Biochemist: What surface does the binder cover on our target, a bacterial plasmid stabilization protein?

The target sequence: MEIFQTADFTKQLRKFPKDSLRLYMVQEKRFRENLRDPRLHMKKLQGLDGVYSFRVTRLYRVLFYFQSSDAVVFFAIGHRKDVYR

The starting antibody Fv: VH: QVQLQQSGPRLVRPSQTLSLTCAISGDSVSSRYVEWSWIRQSPSRGLEWLGRTFYYNEWYNDYAVSVKSRITVNPDTSRNQFTLQLNSVTPEDTALYYCARAGGYSDSDFTPMYSYWGQGTLVTVSS VL: QSALTQPASVSGSPGQSITISCTGTSSDIGDLEYLNWYQQHPDKAPKVLLYEVTERPSGVSSRFSGSKSGNTASLTISGLQAEDQADYHCSSYGENTPPVFGGGTKLTVL

Predicted starting complex, target first:
């Protein structure tokens, strides 16, 4: 799975605490190897057509969409209470 | 096979800088999804994480609060190694120092755990 | 002071089962999702026994098992053997804390 990141996603990621960034790296590798890994807790979002999320930590989520069958775009990362807005 | 080989002095005088090197074989210090840490062990404090360096689009460093004013961990991509510098040492810094790699036990293991350790260097801080 | 508390020592006889506890003392360590266990024999570097509470790396005996309840994780060693005599360390990652180790537990096989 090819992973692309928007400029806004990268900017948000730089603001992360180092421990959260390291846990994101674990989940990014899991996603790259098998996006169906149950530890990702992937969900299709209601109300946002074609948008999905996966878990980084208990509190943080990544939002992404499929650019093709083999490529995704990560466009947001943040606290679960804020990131879906 | 990933291997970590430590080098550096075993005796350091108080107020001097402790410097240790961890040479890496079987992996790259800039490898994706891993981190490179220094961990020390003493009878009174047990295992104590000191700091790390890792690469993700750019280099990051992170240090334990207890030593953050005195510590530097530097990667060296040309020599494929990373170093510890601990300034202004006291006898309380006497310990067995390890370098370690976290990021997975094998290619299929993505969990942050320290699967590879250097051989350890017992550093004594004494006059 | 560690955010993970372990008993200083435990003992058991060959063939018995023993359990070593590791209790989180901070909300940042709360659910212990990324809790690891290390075994350390004298004059050796630590070796991973378990990761993510219950998972065994390849080559680790099924005699070692892990569990958690609330803020306490447990390492259970069944069929205790002489070579199990070692120090055992828990370690965890929190989303707002650096890597942390428990104080360690010395296991004596009698």
């Amino acid at each position: 799975m090819e992973i692309f990141q928007t400029a806004d996603f990268t900017k948000q990621l730089r603001k992360f605490p180092k421990d959260s960034l390291r846990l994101y790296m674990v989940q990014e590798k899991r996603f790259r190897e098998n996006l169906r890994d149950p530890r990702l807790h992937m969900k299709k979002l209601q109300g946002l057509d074609g948008v999905y999320s996966f878990r980084v930590t208990r509190l943080y989520r990544v939002l992404f969409y499929f650019q093709s069958s083999d490529a995704v775009v990560f466009f947001a990362i943040g606290h679960r209470k804020d990131v879906y807005r | 096979q990933v291997q970590l080989q430590q080098s550096g002095p075993r005796l350091v005088r108080p107020s001097q800088t402790l410097s240790l090197t961890c040479a890496i074989s079987g992996d790259s210090v800039s490898s994706r999804y891993v981190e490179w840490s220094w961990i020390r062990q003493s009878p009174s404090r047990g295992l104590e994480w000191l700091g790390r360096t890792f690469y993700y689009n750019e280099w990051y460093n992170d240090y334990a609060v207890s030593v953050k004013s005195r510590i530097t961990v530097n990667p060296d991509t040309s020599r494929n190694q990373f170093t510890l510098q601990l300034n202004s040492v006291t006898p309380e810094d006497t310990a067995l120092y390890y370098c370690a790699r976290a990021g997975g036990y094998s290619d299929s293991d993505f969990t942050p755990m320290y699967s590879y350790w250097g051989q350890g260097t017992l550093v004594t801080v004494s006059s | 002071q560690s955010a993970l508390t372990q008993p200083a020592s435990v003992s058991g006889s060959p063939g018995q089962s023993i359990t070593i506890s590791c209790t989180g003392t901070s909300s940042d360590i709360g659910d212990l999702e990324y809790l690891n266990w290390y075994q350390q024999h004298p004059d050796k570097a630590p070796k991973v026994l378990l990761y993510e509470v219950t998972e065994r790396p390849s080559g680790v005996s099924s005699r070692f098992s892990g569990s958690k309840s609330g803020n306490t994780a447990s390492l259970t060693i069944s069929g205790l053997q002489a070579e199990d005599q070692a120090d055992y360390h828990c370690s965890s990652y929190g989303e707002n804390t650096p890597p942390v180790f428990g104080g360690g537990t010395k296991l004596t096989v009698l």

Structural biologist: A mostly helical face, where arginines and lysines mix with hydrophobic and acidic residues, plus a nearby loop. All structures and effects on binding here are computed rather than measured. Numbering runs sequentially along each chain; antibody residues carry VH or VL, and unprefixed residues are the target's. The parent is the best design so far.

Biochemist: If VH E35D/N61E were the only difference from the start, would binding remain the same?

Structural biologist: No, it is predicted to increase, and this becomes the parent. The shorter VH D35 keeps the salt bridge to target R22, while VH E61 gains a backbone hydrogen bond to K18 and VH A102 gains one to R22. Aspartate may seat the arginine better, but neither replacement is tested alone.

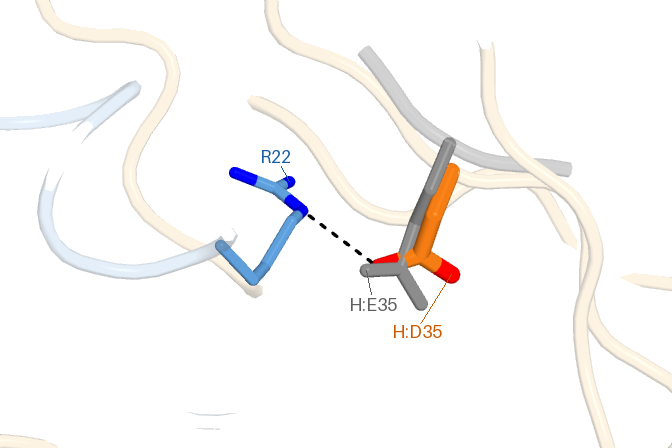
VH E35D beside target R22, with the old side chain gray, the new one orange and the target blue. Here and below, any dashes link polar atoms that lie close in one sampled model; the text goes by what most predictions agree on, which may be fewer bonds.

Biochemist: In what direction, if any, would VH Y33F/Y60W/T111H move binding?

Structural biologist: Downward, by prediction. Lacking the hydroxyl, VH F33 keeps its packing but loses hydrogen bonds to target E28 and R32. That loss may outweigh the broader packing of VH W60 and a new hydrogen bond from VH H111 to R30.

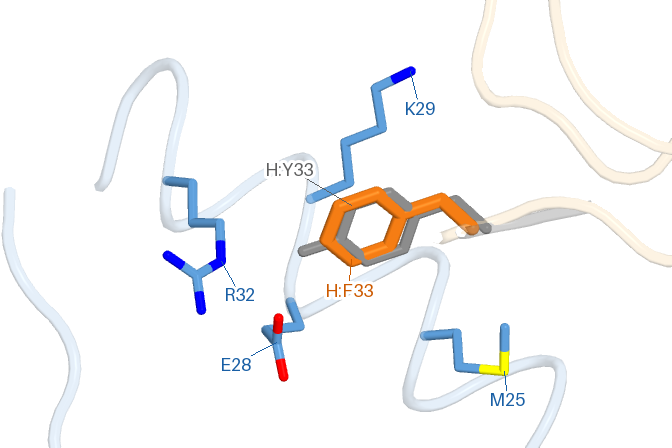
VH Y33F with target M25, E28, K29 and R32.

Biochemist: How would VH Y56L/E61Q/A102W change the interaction?

Structural biologist: It is expected to weaken greatly, with no reliable complex to inspect. In the parent, VH Y56 hydrogen-bonds to target Q5 and E28 and lies against L13, Y24 and M25. Leucine cannot make those bonds, and tryptophan at VH 102 may crowd R22.

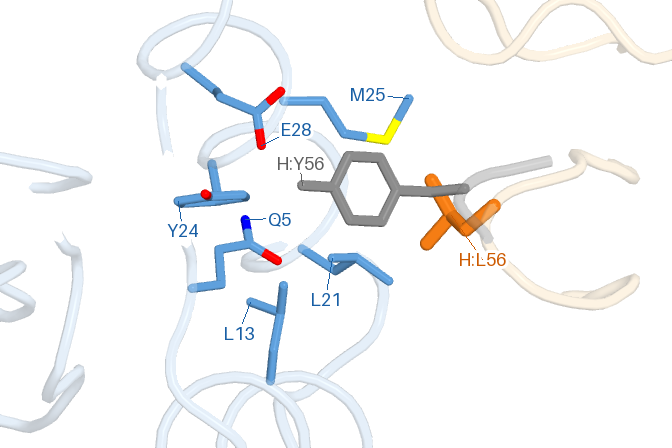
VH Y56L, overlaid on the parent's pose, with target Q5, L13, Y24, M25 and E28.

Biochemist: Would VH Y56V with VL T97Y tighten or loosen the grip?

Structural biologist: Loosen it sharply, the prediction says, leaving the docking uncertain. Valine lacks the reach and hydroxyl of VH Y56, while a bulky ring at VL 97 could disturb that position's backbone hydrogen bond to target D19.

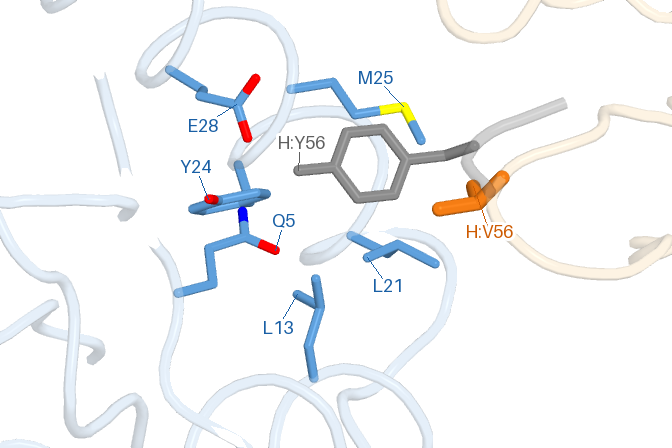
VH Y56V with target Q5, L13, Y24, M25 and E28.

Biochemist: Is VH E61N with VL G94A/P98N likely to harm binding?

Structural biologist: Yes, it is predicted to be harmful. VH 61 loses its backbone bond to target K18. Both VL positions remain marginal contacts, yet their neighbours lose hydrogen bonds, VL E95 to T57 and VL T97 to D19, suggesting that the loop shifts.

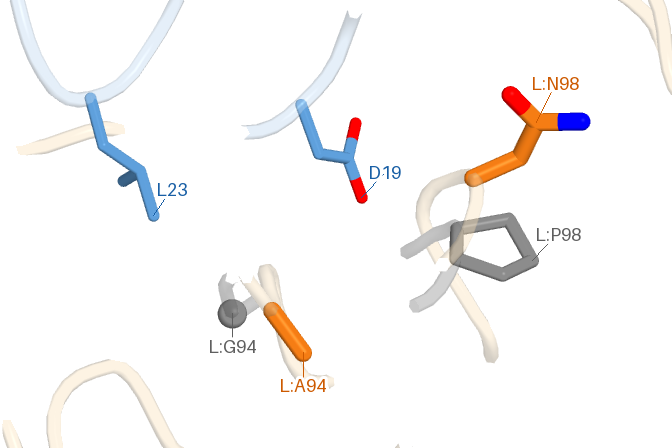
VL G94A/P98N with target D19 and L23.

Biochemist: What do you predict for complex formation with VH D35E/E61N and VL P98H?

Structural biologist: It is predicted to be strongly disfavoured. VH E35 still pairs with target R22, but the backbone bonds from VH 61 to K18 and VH Y33 to R22 disappear, as does the VL E33 salt bridge to R55. VL H98 only grazes D19, as proline does, so any cost there is probably indirect.

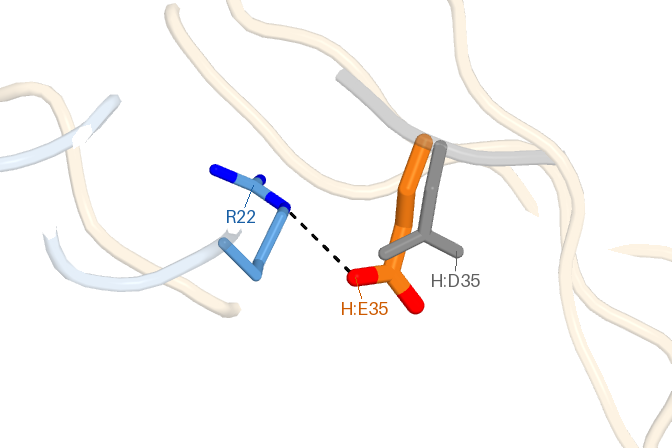
VH D35E with target R22.

Biochemist: If only VH N57F/G103L separated a design from the parent, would binding stay the same?

Structural biologist: No, computed binding falls steeply, and no dependable arrangement emerges. In the parent, VH N57 just brushes target Q5, and VH G103 brushes R22. Such faint contacts don't explain the result, though added bulk might distort the loops.

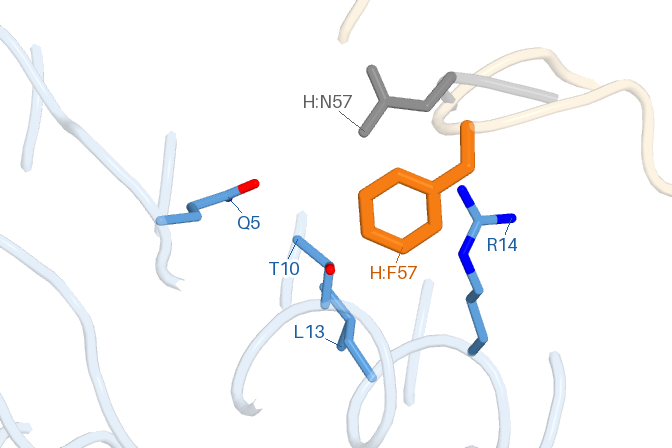
VH N57F with target Q5, T10, L13 and R14.

Biochemist: Which way, if any, would VH D35E/E61N with VL E95D move binding?

Structural biologist: Downward, in the model. VL D95 gives up packing against target Y60 but adds a salt bridge to R58 and a hydrogen bond to the L59 backbone. Meanwhile, the backbone bonds from VH 61 to K18 and VH A102 to R22 vanish, so undoing the first trial may outweigh those gains.

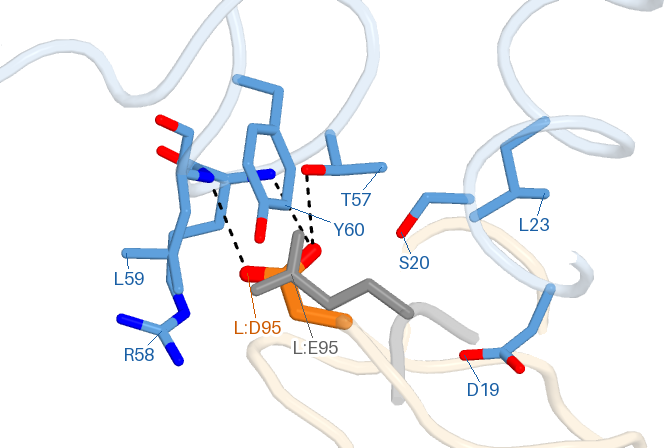
VL E95D with target T57, R58, L59 and Y60.

Biochemist: How would VH Y56A/S108I with VL Y34F alter the interaction?

Structural biologist: It is predicted to weaken severely, and the antibody cannot be placed reliably. Alanine removes the ring and hydroxyl of VH Y56, a plausible cause. However, the replacements at VL Y34, which rests on target L23, and VH S108, near target E33, may contribute.

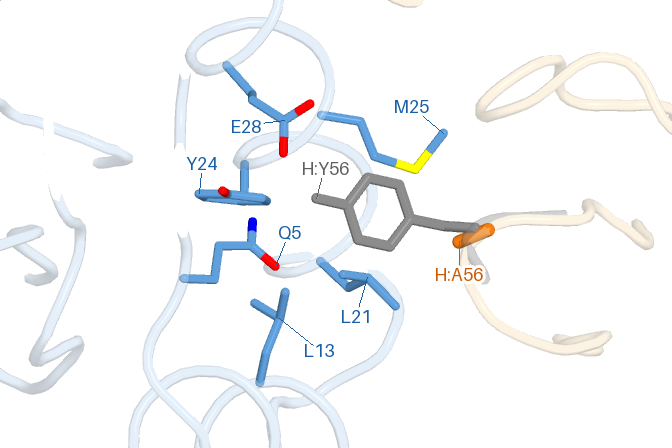
VH Y56A, overlaid on the parent's pose, with target Q5, L13, Y24, M25 and E28.

Biochemist: Would VH Y56W with VL Y34S/E52T tighten or loosen the hold?

Structural biologist: Loosen it greatly, by prediction, with no trustworthy bound structure. Tryptophan is aromatic but larger, and lacks tyrosine's hydroxyl for target Q5 and E28. The VL replacements also remove the ring against L23 and a charge paired with R30, so the cause stays open.

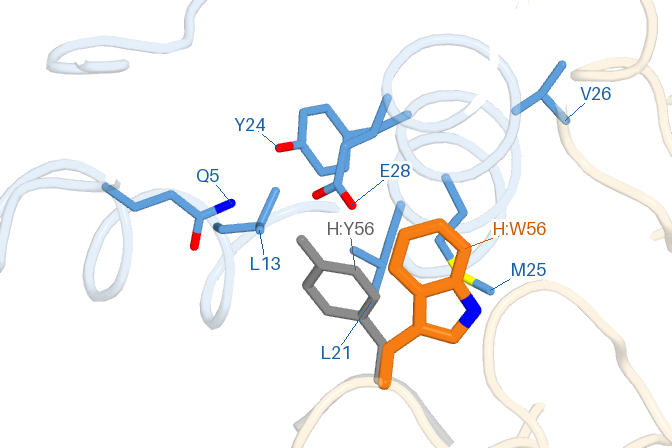
VH Y56W, overlaid on the parent's pose, with target Q5, L13, Y24, M25 and E28.

Biochemist: Is VH D35L/R52N likely to hurt binding?

Structural biologist: Yes, the expected harm is large, and the new contacts are uncertain. The parent has salt bridges from VH D35 to target R22 and from VH R52 to D19. Neutral replacements can form neither, which probably leaves those charges poorly compensated.

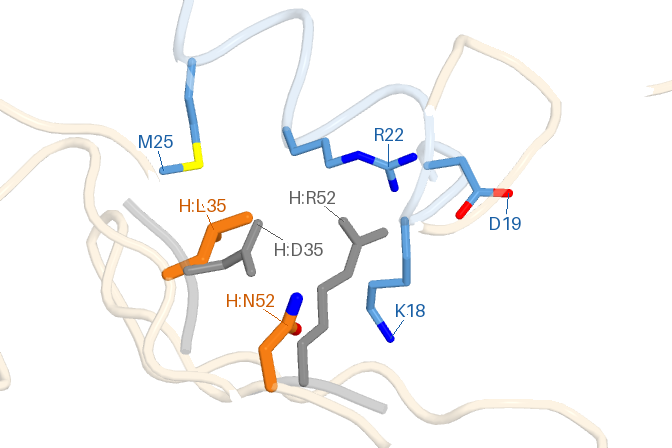
VH D35L/R52N with target K18, D19, R22 and M25.

Biochemist: What is the forecast for complex formation with VH F54E/D109W?

Structural biologist: It is predicted to be heavily disfavoured, with no convincing fit. VH F54 covers target L21 and M25, a greasy patch ill suited to glutamate. VH D109 forms salt bridges with R30 and R39, which tryptophan cannot. Either mismatch could be responsible.

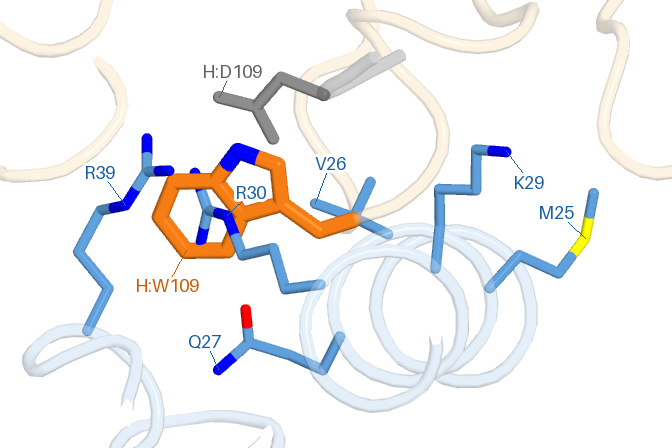
VH D109W, overlaid on the parent's pose, with target V26, K29, R30 and R39.

Biochemist: With VH S108R and VL E52Q/E95V as the only differences, would binding remain the same?

Structural biologist: No, it is predicted to increase, and this becomes the parent. VL Q52 trades a salt bridge to target R30 for a hydrogen bond to R39, which VH R108 only skims. VH T111 gains a hydrogen bond to R30, and VH F110 settles against target E33. Conversely, VL V95 gives up the T57 hydrogen bond and nearby packing, and VL E33 loses R55. A better fit around R30 may compensate, but no single replacement can take the credit.

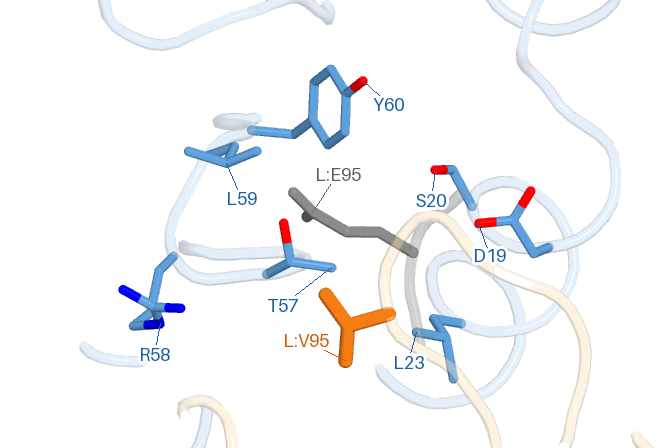
VL E95V with target D19, T57, L59 and Y60.

Biochemist: In what direction, if any, would VH E61N/M113G with VL T97S shift binding?

Structural biologist: Downward, as computed. VL S97 keeps the backbone bond to target D19, and VH N61 makes one to K18 that this parent lacks, so that bond doesn't require glutamate. VH 113 has no lasting contact either way, but VH F110 loses its packing against R30, perhaps because glycine loosens their loop.

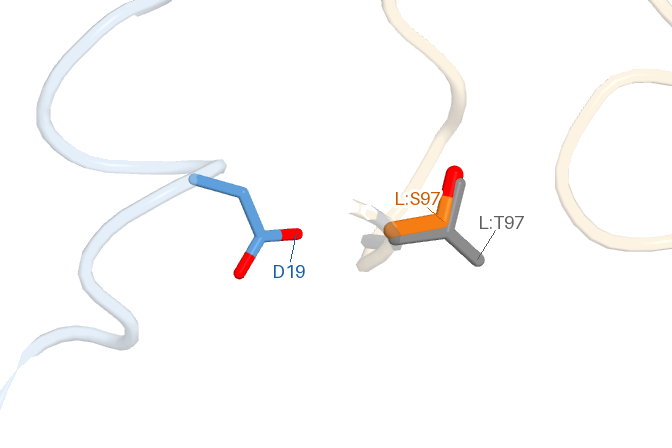
VL T97S with target D19.

Biochemist: How would VH Y33N with VL Y93E change the interaction?

Structural biologist: It is predicted to weaken drastically, leaving the complex ill defined. VH Y33 lies against target M25 and K29 and hydrogen-bonds to E28 and R32, a span probably beyond asparagine. VL E93 puts a charge where a ring meets hydrophobic L23.

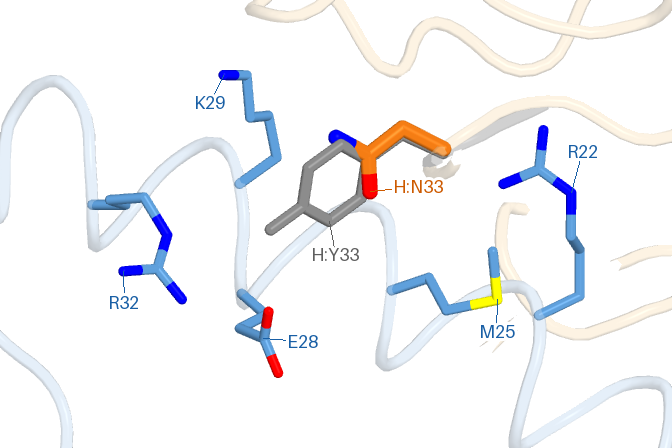
VH Y33N, overlaid on the parent's pose, with target R22, M25, E28, K29 and R32.

Biochemist: Would VH V34I/P112L tighten or loosen the grip?

Structural biologist: Loosen it greatly in the model, which finds no secure placement. VH P112 sits against target V26, and its rigidity may shape CDR-H3. VH V34 hardly reaches R22 or M25, but enlarging it could displace its neighbours, VH Y33 and VH D35.

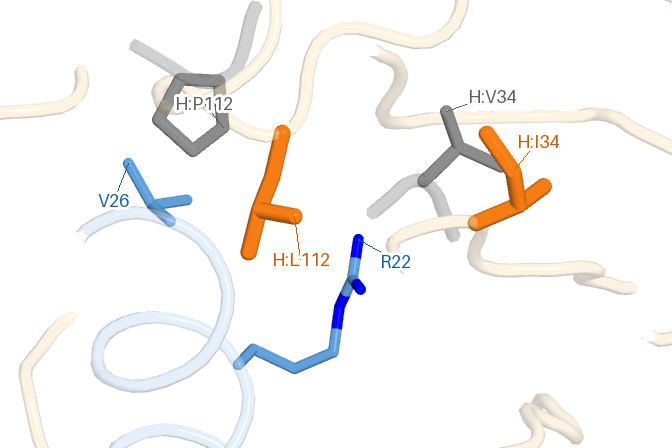
VH V34I/P112L with target R22 and V26.

Biochemist: Which design comes out best overall?

Structural biologist: The one carrying VH E35D/N61E/S108R and VL E52Q/E95V. It is predicted to bind far better than the start, with a confidently modelled interface.

Its sequence: VH: QVQLQQSGPRLVRPSQTLSLTCAISGDSVSSRYVDWSWIRQSPSRGLEWLGRTFYYNEWYEDYAVSVKSRITVNPDTSRNQFTLQLNSVTPEDTALYYCARAGGYSDRDFTPMYSYWGQGTLVTVSS VL: QSALTQPASVSGSPGQSITISCTGTSSDIGDLEYLNWYQQHPDKAPKVLLYQVTERPSGVSSRFSGSKSGNTASLTISGLQAEDQADYHCSSYGVNTPPVFGGGTKLTVL

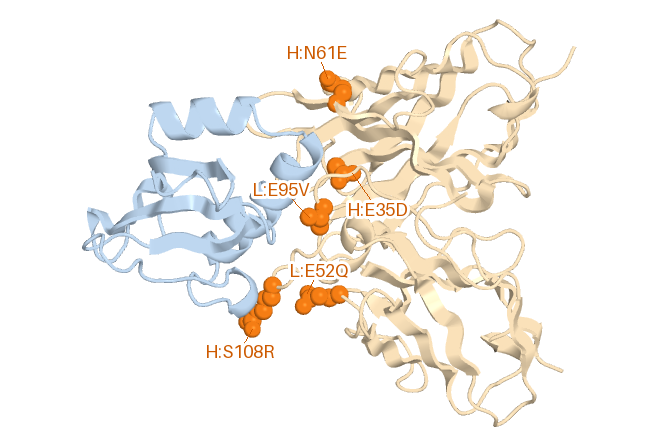
The whole final complex, with the target pale blue, the binder pale orange and side chains that differ from the start as orange spheres.

Biochemist: So what does this target want from a binder?

Structural biologist: The predictions favour aromatic rings over its hydrophobic helical surface: VH F54 on target L21 and M25, and VL Y34 and VL Y93 on L23. Tyrosine suits VH 33 and VH 56, where it both packs and hydrogen-bonds to E28. The target's arginines call for polar partners, with VH D35 at R22, VH T111 at R30, and VH D109 and VL Q52 at R39. Close contact from VL 95 to T57 and L59 appears negotiable.

Because the replacements come in groups, each preference is an inference. The predictions argue against replacing those tyrosines, putting charge on the hydrophobic patches, or neutralizing VH D35 and VH R52 together. They also discourage adding bulk at VH A102 and VH G103, or disturbing likely loop supports such as VH P112 and VL P98.